User: The target is the 30S ribosomal protein S6e from Halorussus.

Target sequence: MADFQVVVADPDSGATYQRDVDGQDANRFLGKTIGDEVDGGALGLDGYTVEITGGSDFAGRPMRGDVAGPNLKEVLLDGGVGYEPSRDGERKRITVRGGEVSDAVAQLNVKITETGDGDVEELLGEGGDGDEE

Starting antibody Fv, numbered sequentially along each chain: VH: EVQLQESGPSLVKPSQTLSLTCSVTGDSVTSDLWSWIRKFPGNKLEYMGYINKLGIIHYHPSLKSRISITRDTSKNQYYLQLNSVTTEDTATYYCARGLADYWGQGTSVTVSS VL: DIVLTQSPATLSVTPGDSVSLSCRASQSVDIALHWYQQKSHESPRLLIKYASESLSGIPSRFSGSGSGTDFTLSINSVETEDFGMYFCQQDYTPNLTFGGGTKLEIK

Predicted starting complex, target first:
């Protein structure tokens, strides 16, 4: 059963918002991949469209769009998502989650790509509660 | 250095609720995933469940109907509650950081009349 | 659940012997397989993560290999401090499981 925290970025304002989704709303994300668009109705943004840009799994392992499927994979990284090298040219083998959303995912990052009616701040502002245990 | 210490009763009667506390020092209970694991007589380990840093909880399906994991950020503690215990719940109970990369000392619990 | 089957159940050796402990998964866990040691009267400790990743503070005589369904923990030249229980564990899915363990004991 899927249960996600979704971080919504609004490129127009530069603001971010957080929404917890479960049930049917979470099901709209299952099977999508990084780069896919999702109807904003799952987030209380009727008429909007969002794009999945990233996420992390239940243990905090980062998702990467260049890894196919929903499963873990060890990759050799020289930078980017999941690895910041301590010096130029350094590479490290890092375990990452594939880019397909599954019930192993805990957090998704999305950005608004099409706006609907209303004000994003009014639609999502209360849900911007940042205190998580 | 991170330290985890289990506390609670060493003897519980059948049908009662087992309640254990894990006290965490050297790290915040909200900064990582925190687990409960038990070891039965005969050296079998069972992963019971976790609460992750987002507050999302997972229980092993065999325990889902009677287990509860919670945390208290002001005390930097997290808790295990196991309802309706039987003698088959006799085990050493461990708290652990992450998916089990560092373990507490363990506390022995006997379920007996 | 993903079942992890460890063999042998007991392995009797003399210090100085080199040994291999097996863990077989009922389905692929890619490299999300980890090894733990538990000595008598101690808590388990992580020896190897992600099938083969070495950890600070763990003697180099411990090494791991494998991926998918077949995994091996190797101990090169067993020392007297190594006797105890060894467990594998997977975190490929949120339903984490342990193997049944291998007891390493003095012959």
């Amino acid at each position: 059963m899927a249960d996600f925290q979704v971080v919504v970025a609004d490129p127009d304002s530069g603001a971010t918002y957080q929404r917890d989704v479960d049930g049917q709303d979470a099901n709209r994300f299952l099977g999508k991949t990084i780069g896919d668009e999702v109807d904003g109705g799952a987030l209380g943004l009727d008429g909007y469209t969002v794009e999945i840009t990233g996420g992390s799994d239940f243990a905090g392992r980062p998702m990467r769009g260049d890894v196919a499927g929903p499963n873990l994979k060890e990759v050799l990284l020289d930078g980017g998502v999941g690895y910041e090298p301590s010096r130029d040219g350094e590479r490290k083998r890092i375990t990452v989650r594939g880019g397909e959303v599954s019930d192993a995912v805990a957090q998704l990052n999305v950005k608004i790509t099409e706006t609907g009616d209303g004000d994003v701040e009014e639609l999502l502002g209360e849900g911007g509660d940042g205190d998580e245990e | 250095e991170v330290q985890l210490q289990e506390s609670g009763p060493s003897l519980v009667k059948p049908s009662q609720t087992l309640s254990l506390t894990c006290s965490v020092t050297g790290d915040s209970v909200t900064s990582d995933l925190w687990s409960w694991i038990r070891k039965f007589p005969g050296n079998k380990l069972e992963y019971m469940g976790y609460i992750n840093k987002l507050g999302i909880i997972h229980y092993h399906p065999s325990l889902k109907s009677r287990i509860s994991i919670t945390r208290d950020t002001s005390k930097n503690q997290y808790y295990l509650q196991l309802n309706s215990v039987t003698t088959e719940d006799t085990a050493t109970y461990y708290c652990a950081r992450g998916l089990a990369d560092y373990w507490g000392q363990g506390t022995s619990v006997t379920v007996s009349s | 659940d993903i079942v992890l089957t460890q063999s042998p159940a007991t392995l009797s050796v003399t210090p100085g012997d080199s040994v291999s402990l097996s863990c077989r998964a009922s389905q692929s866990v890619d490299i999300a397989l980890h090894w733990y040691q538990q000595k008598s009267h101690e808590s388990p400790r992580l020896l190897i993560k992600y099938a083969s990743e070495s950890l600070s503070g763990i003697p180099s005589r411990f090494s791991g290999s494998g991926s998918g369904t077949d995994f091996t923990l190797s101990i090169n030249s067993v020392e007297t401090e190594d006797f105890g229980m060894y467990f594998c564990q997977q975190d490929y899915t949120p339903n984490l499981t342990f193997g049944g363990g291998t007891k390493l004991e003095i012959k």

All structures and binding changes here are computational predictions, not observations.

Would the light Y50→P variant be a stronger or a weaker candidate for binding?

Model: Weaker, by prediction. Light Y50, in CDR-L2, hydrogen-bonds to target R61 and packs against target T95. Proline lacks both the hydroxyl and the aromatic ring, which may explain why the variant cannot be placed confidently on the target.

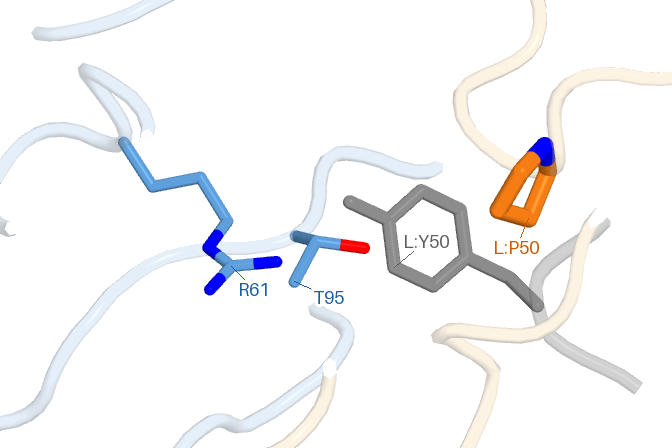
Light Y50→P beside target R61 and T95, with the old side chain gray, the new one orange and target residues blue. Each close-up shows one of several predicted models, with close polar atoms joined by dashes; only those that persist from model to model count as bonds in the text.

User: Does light T93→V reduce the binder's affinity?

Model: No, predicted affinity stays about the same. Either side chain at this CDR-L3 position only grazes target F58. Neighboring light Y92 gains a backbone hydrogen bond to target R97 without evident benefit, and the substitution is not kept.

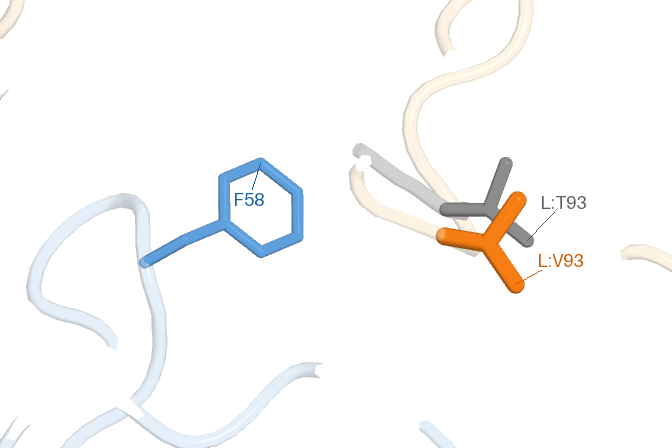
Light T93→V beside target F58.

User: Would you expect light Y50→H to help the binder engage the target?

Model: No, it is expected to hinder engagement. No reliable binding pose emerges. Histidine is aromatic and can hydrogen-bond, but it is shorter than tyrosine and may not reach target R61 while also covering target T95.

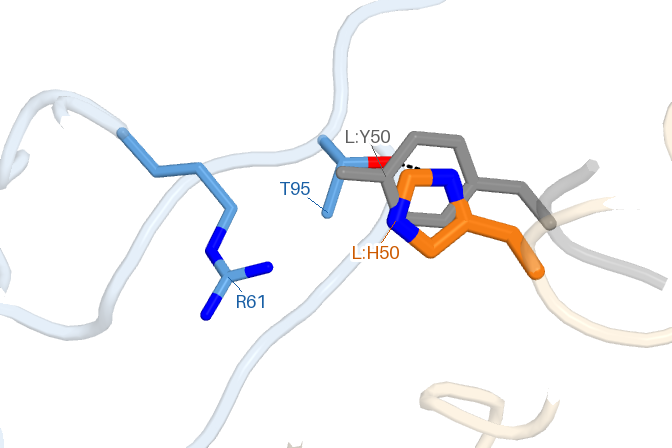
Light Y50→H beside target R61 and T95.

User: Would light P94→Y make a stronger or a weaker candidate?

Model: Weaker, the prediction suggests. Light P94, in CDR-L3, rests against target F58 and A104. With tyrosine the binding arrangement becomes uncertain, perhaps because the site needs proline's compact ring or its restraint on the loop.

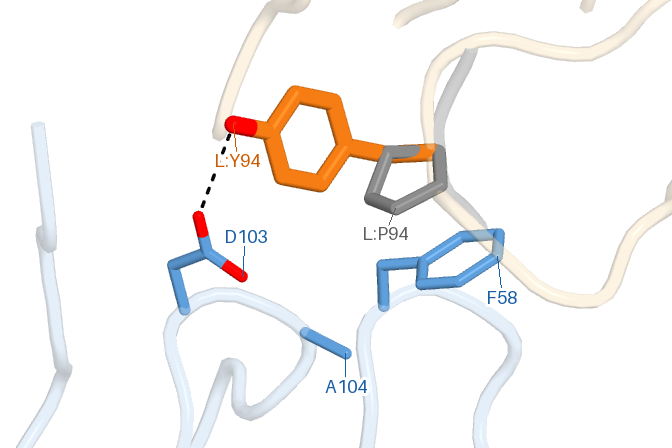
Light P94→Y beside target F58, D103 and A104.

User: Does heavy T30→N/light A32→I reduce affinity?

Model: Yes, it reduces predicted affinity. Heavy T30, in CDR-H1, has no consistent target contact, while light A32, in CDR-L1, just brushes target L72. The variant has no dependable pose. Branched isoleucine could crowd the interface, but this trial cannot separate the two substitutions.

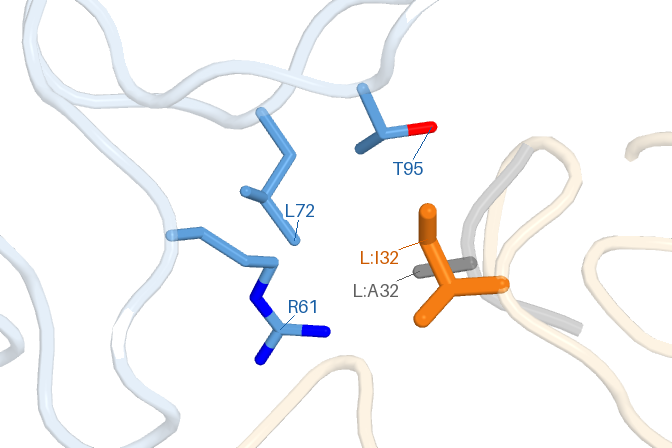
Light A32→I beside target R61, L72 and T95.

User: Would you expect light D30→N to help engagement?

Model: No, it is predicted to hinder it. Light D30, in CDR-L1, lightly touches target L72, K73 and E74. Asparagine keeps the size but drops the charge, and the pose becomes uncertain. Such faint contacts do not explain the loss.

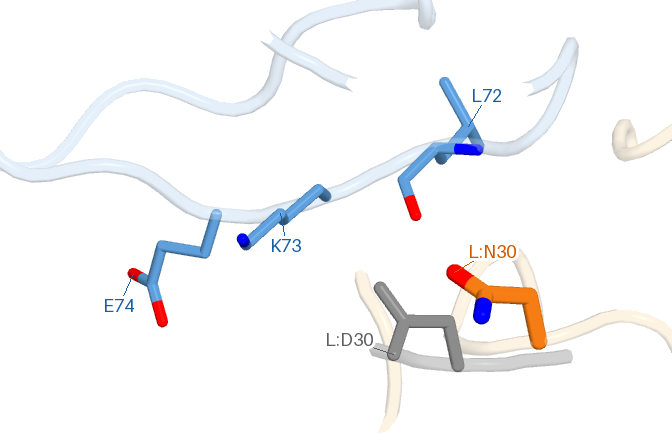
Light D30→N beside target L72, K73 and E74.

User: Would heavy I56→V bind more strongly or more weakly?

Model: More weakly, as modelled. Heavy I56, in CDR-H2, packs against target A106. Valine is one carbon smaller and may fall short of that small nonpolar side chain, though the variant's placement is too uncertain to tell.

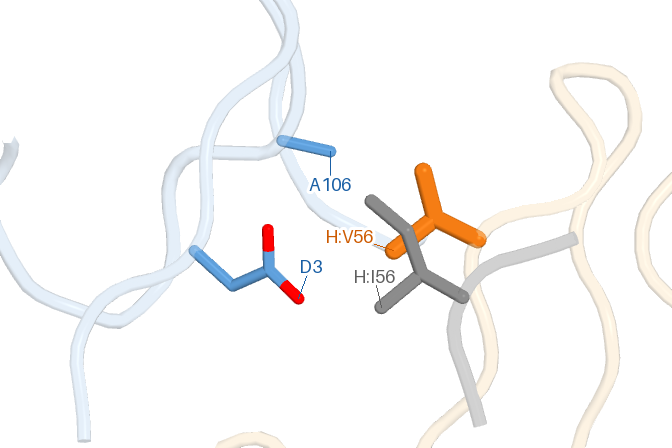
Heavy I56→V beside target D3 and A106.

User: Does light P94→W reduce affinity for the target?

Model: Yes, computed affinity falls. As with tyrosine, no trustworthy pose replaces proline's fit against target F58 and A104. Both results suggest that a large aromatic ring suits this part of the loop poorly.

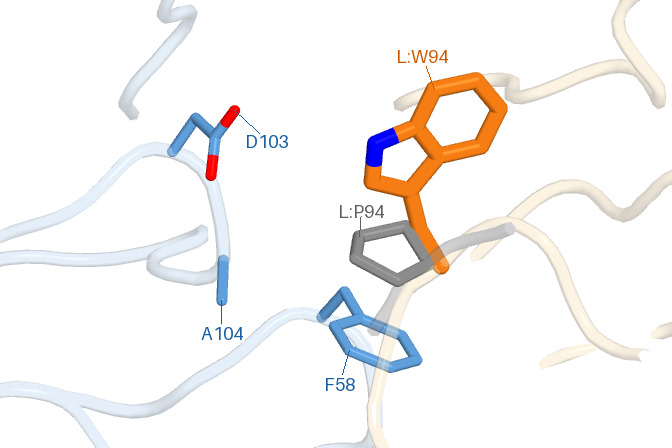
Light P94→W beside target F58, D103 and A104.

User: Would you expect light Y92→Q/L96→F to help?

Model: No, predicted engagement seems unaffected. In CDR-L3, light Y92 hydrogen-bonds to target N71 and packs against target N71 and L72, whereas glutamine hydrogen-bonds to target R97. Light F96 keeps leucine's contact with target F58 and adds target A59.

The pose also shifts. Heavy L54 trades target A106 for Q107 and heavy I56 reaches target Q5, but light I31 and P94 lose target E74 and A104, respectively. Light E53 also nears the like-charged target E74. Gains and losses may cancel, and neither substitution is kept.

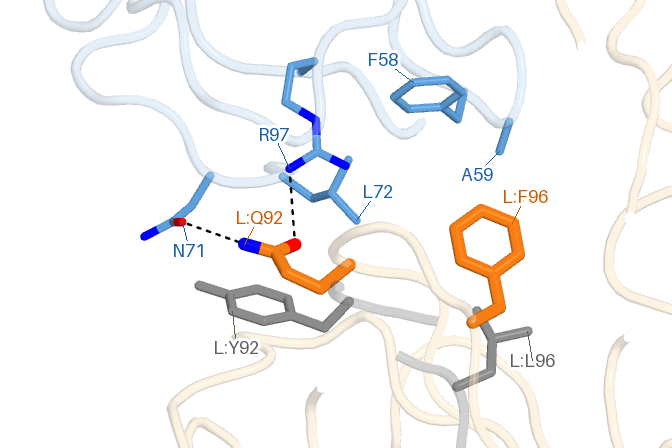
Light Y92→Q/L96→F beside target F58, A59, N71, L72 and R97.

User: Would light Y50→H/D91→Y be a stronger or a weaker candidate?

Model: Weaker, according to the prediction. Light D91, in CDR-L3, holds target R61 through a salt bridge and a backbone hydrogen bond. Neutral tyrosine cannot form that bridge, and no clear pose emerges. Light Y50→H is already unfavorable alone, however, so the cost of losing the aspartate is unknown.

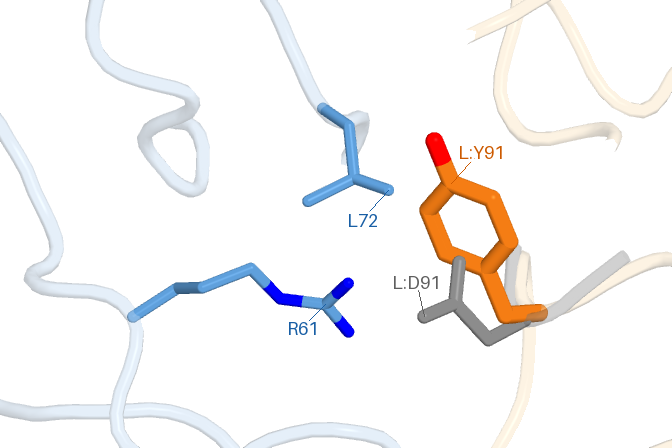
Light D91→Y beside target R61 and L72.

User: Does light A32→G reduce affinity?

Model: No, it greatly raises predicted affinity. Like alanine, glycine only brushes target L72. The gain appears at light D30, which now packs against target N71 and L72 and hydrogen-bonds to the latter's backbone. Removing a methyl group plausibly gives CDR-L1 the room or flexibility to settle closer. This variant replaces the starting Fv as the best design so far.

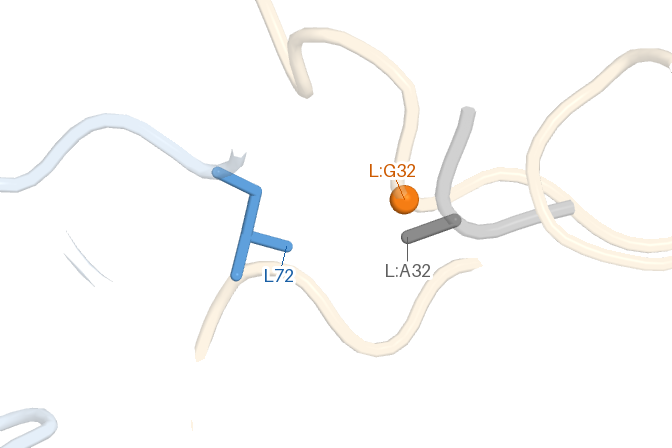
Light A32→G beside target L72.

User: On that background, would you expect heavy L54→I/light L96→R to help?

Model: No, it should hinder engagement, as modelled. Heavy L54, in CDR-H2, lies against target A106 and Q107, while isoleucine contacts target Q5 and A106. Heavy I56 gains target D3, and light R96 still meets target F58. Placing a charge in that nonpolar patch may be costly, but neither substitution is isolated, and both are dropped.

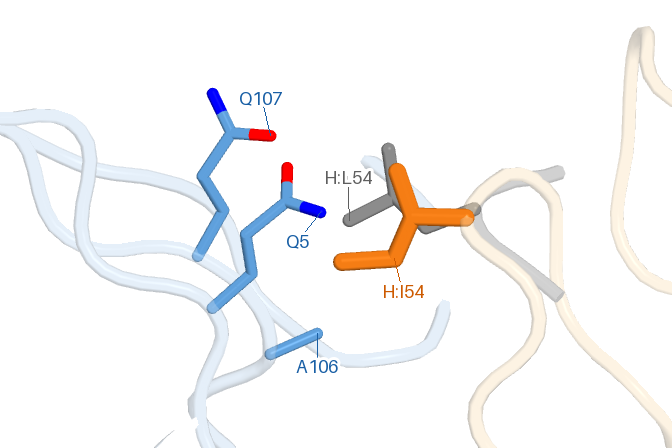
Heavy L54→I beside target Q5, A106 and Q107.

User: Would heavy N52→F make a stronger or a weaker candidate?

Model: Far weaker, by prediction. Heavy N52, in CDR-H2, hydrogen-bonds to the backbone of target F58. Phenylalanine cannot, and leans on target G60 instead. Heavy L33 also loses target F58 and heavy L54 loses target A106, suggesting that the ring disrupts its neighbors' fit.

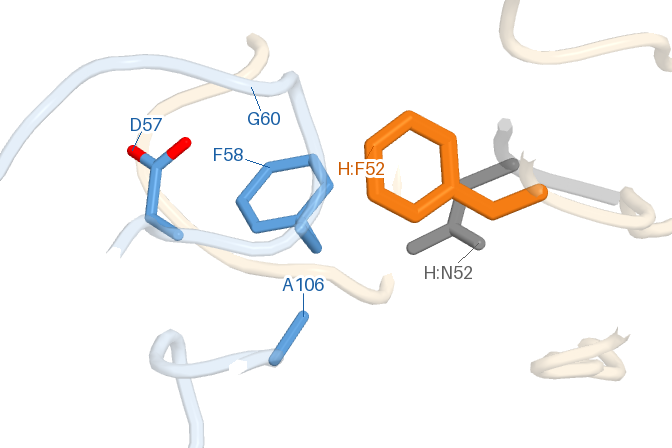
Heavy N52→F beside target D57, F58, G60 and A106.

User: Does heavy L54→Y/light G32→F reduce affinity?

Model: Yes, predicted affinity drops sharply. Aromatic rings replace the leucine against target A106 and Q107 and the glycine near target L72, leaving no reliable pose. Crowding at light 32 would fit the earlier trials, though the tyrosine may also contribute.

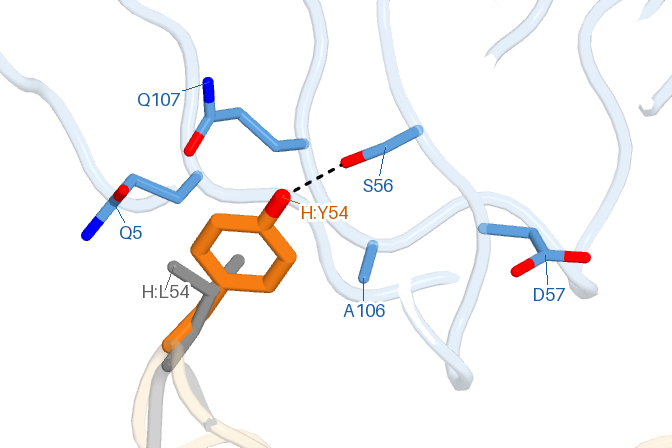
Heavy L54→Y beside target Q5, S56, D57, A106 and Q107.

User: Would you expect heavy L33→R to help engagement?

Model: No, it is expected to hinder it severely. Heavy L33, in CDR-H1, belongs to the nonpolar cluster around target F58. The arginine variant cannot be positioned with confidence, probably because a long, charged side chain fits that cluster poorly.

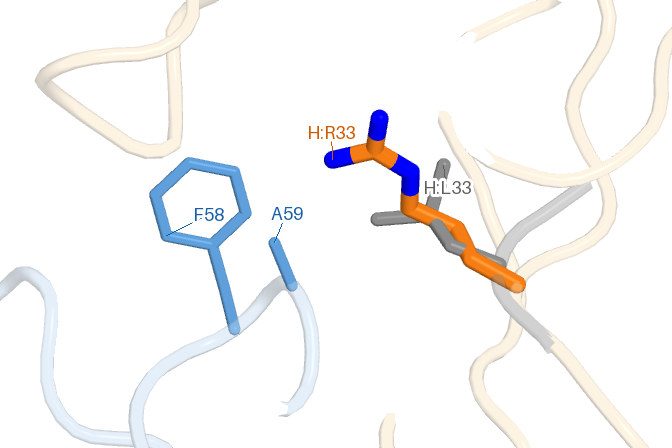
Heavy L33→R beside target F58 and A59.

User: Would light D30→S/L96→M be a stronger or a weaker candidate?

Model: Stronger, the prediction suggests. Serine keeps aspartate's packing against target N71 and its hydrogen bond to the target L72 backbone, though it no longer packs against that leucine. Methionine preserves the contact with target F58, and light Y92 gains target P70. A smaller polar residue and a flexible nonpolar one may ease the fit, but the credit cannot be divided. Both join light G32 in the best design so far.

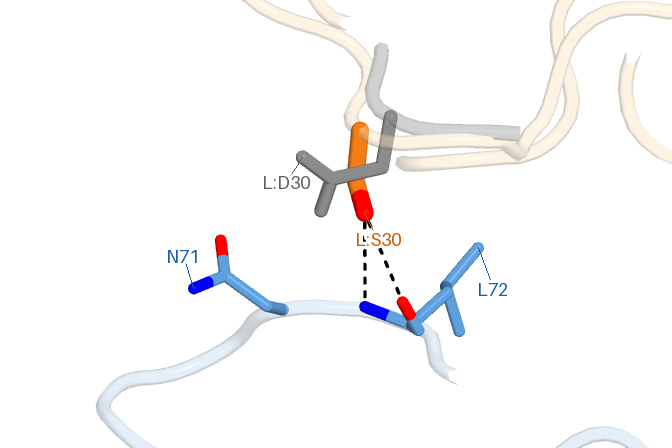
Light D30→S beside target N71 and L72.

User: Does heavy G98→F/light S54→L reduce affinity?

Model: No, it leaves computed affinity about as it is. In CDR-H3, heavy F98 reaches target A59, where glycine has no steady contact, but heavy L54 loses target A106, possibly offsetting the gain. Light 54, in CDR-L2, makes no lasting contact as serine or leucine. Neither substitution is kept.

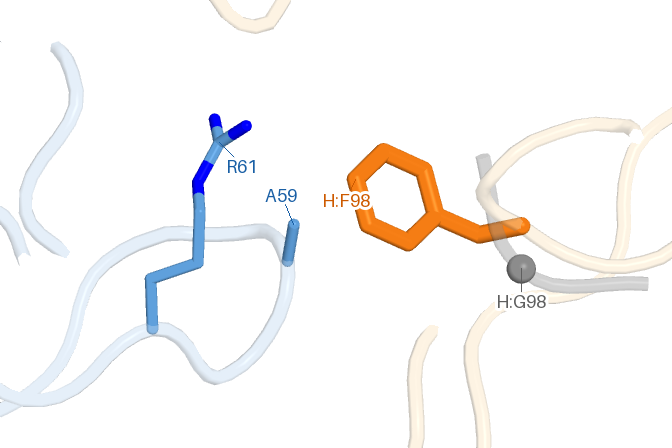
Heavy G98→F beside target A59 and R61.

User: Which design is best overall, and what does this target want from a binder?

Model: The best carries light D30→S/A32→G/L96→M. It is predicted to bind far better than the start, with a confidently modelled interface.

Final sequence: VH: EVQLQESGPSLVKPSQTLSLTCSVTGDSVTSDLWSWIRKFPGNKLEYMGYINKLGIIHYHPSLKSRISITRDTSKNQYYLQLNSVTTEDTATYYCARGLADYWGQGTSVTVSS VL: DIVLTQSPATLSVTPGDSVSLSCRASQSVSIGLHWYQQKSHESPRLLIKYASESLSGIPSRFSGSGSGTDFTLSINSVETEDFGMYFCQQDYTPNMTFGGGTKLEIK

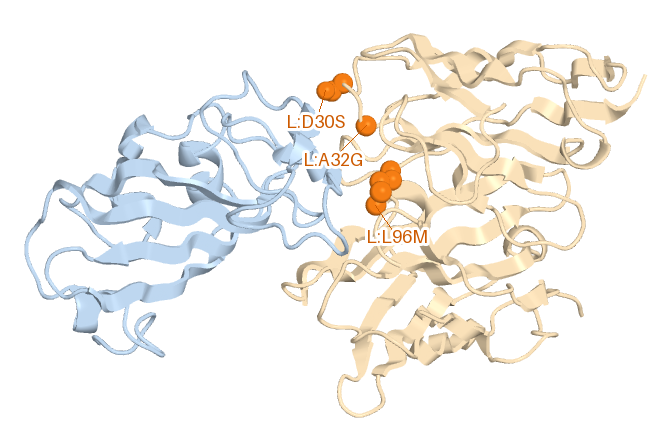
The whole final complex, with the target pale blue, the binder pale orange and side chains that differ from the start as orange spheres.

The predictions favor a nonpolar cradle for target F58 and A59, built from heavy L33, Y50 and L99 and light P94 and M96. Beside it, they favor small, polar heavy N52 bonding to the target backbone, and aliphatic heavy L54 and I56 near target A106.

Target R61 is best served by a tyrosine at light 50, alongside the salt bridge from acidic light D91. Along target P70 to K73, the preference is for glycine at light 32, a small hydrogen-bonding residue at light 30, and packing from light I31 and Y92.

The predictions argue against arginine in the cradle, large aromatics at heavy 52 or light 94, shorter replacements for light Y50 or heavy I56, and probably bulk at light 32. Extra contacts alone do not ensure improvement, and the largest predicted gain comes from removing a side chain, apparently letting a neighbor fit better.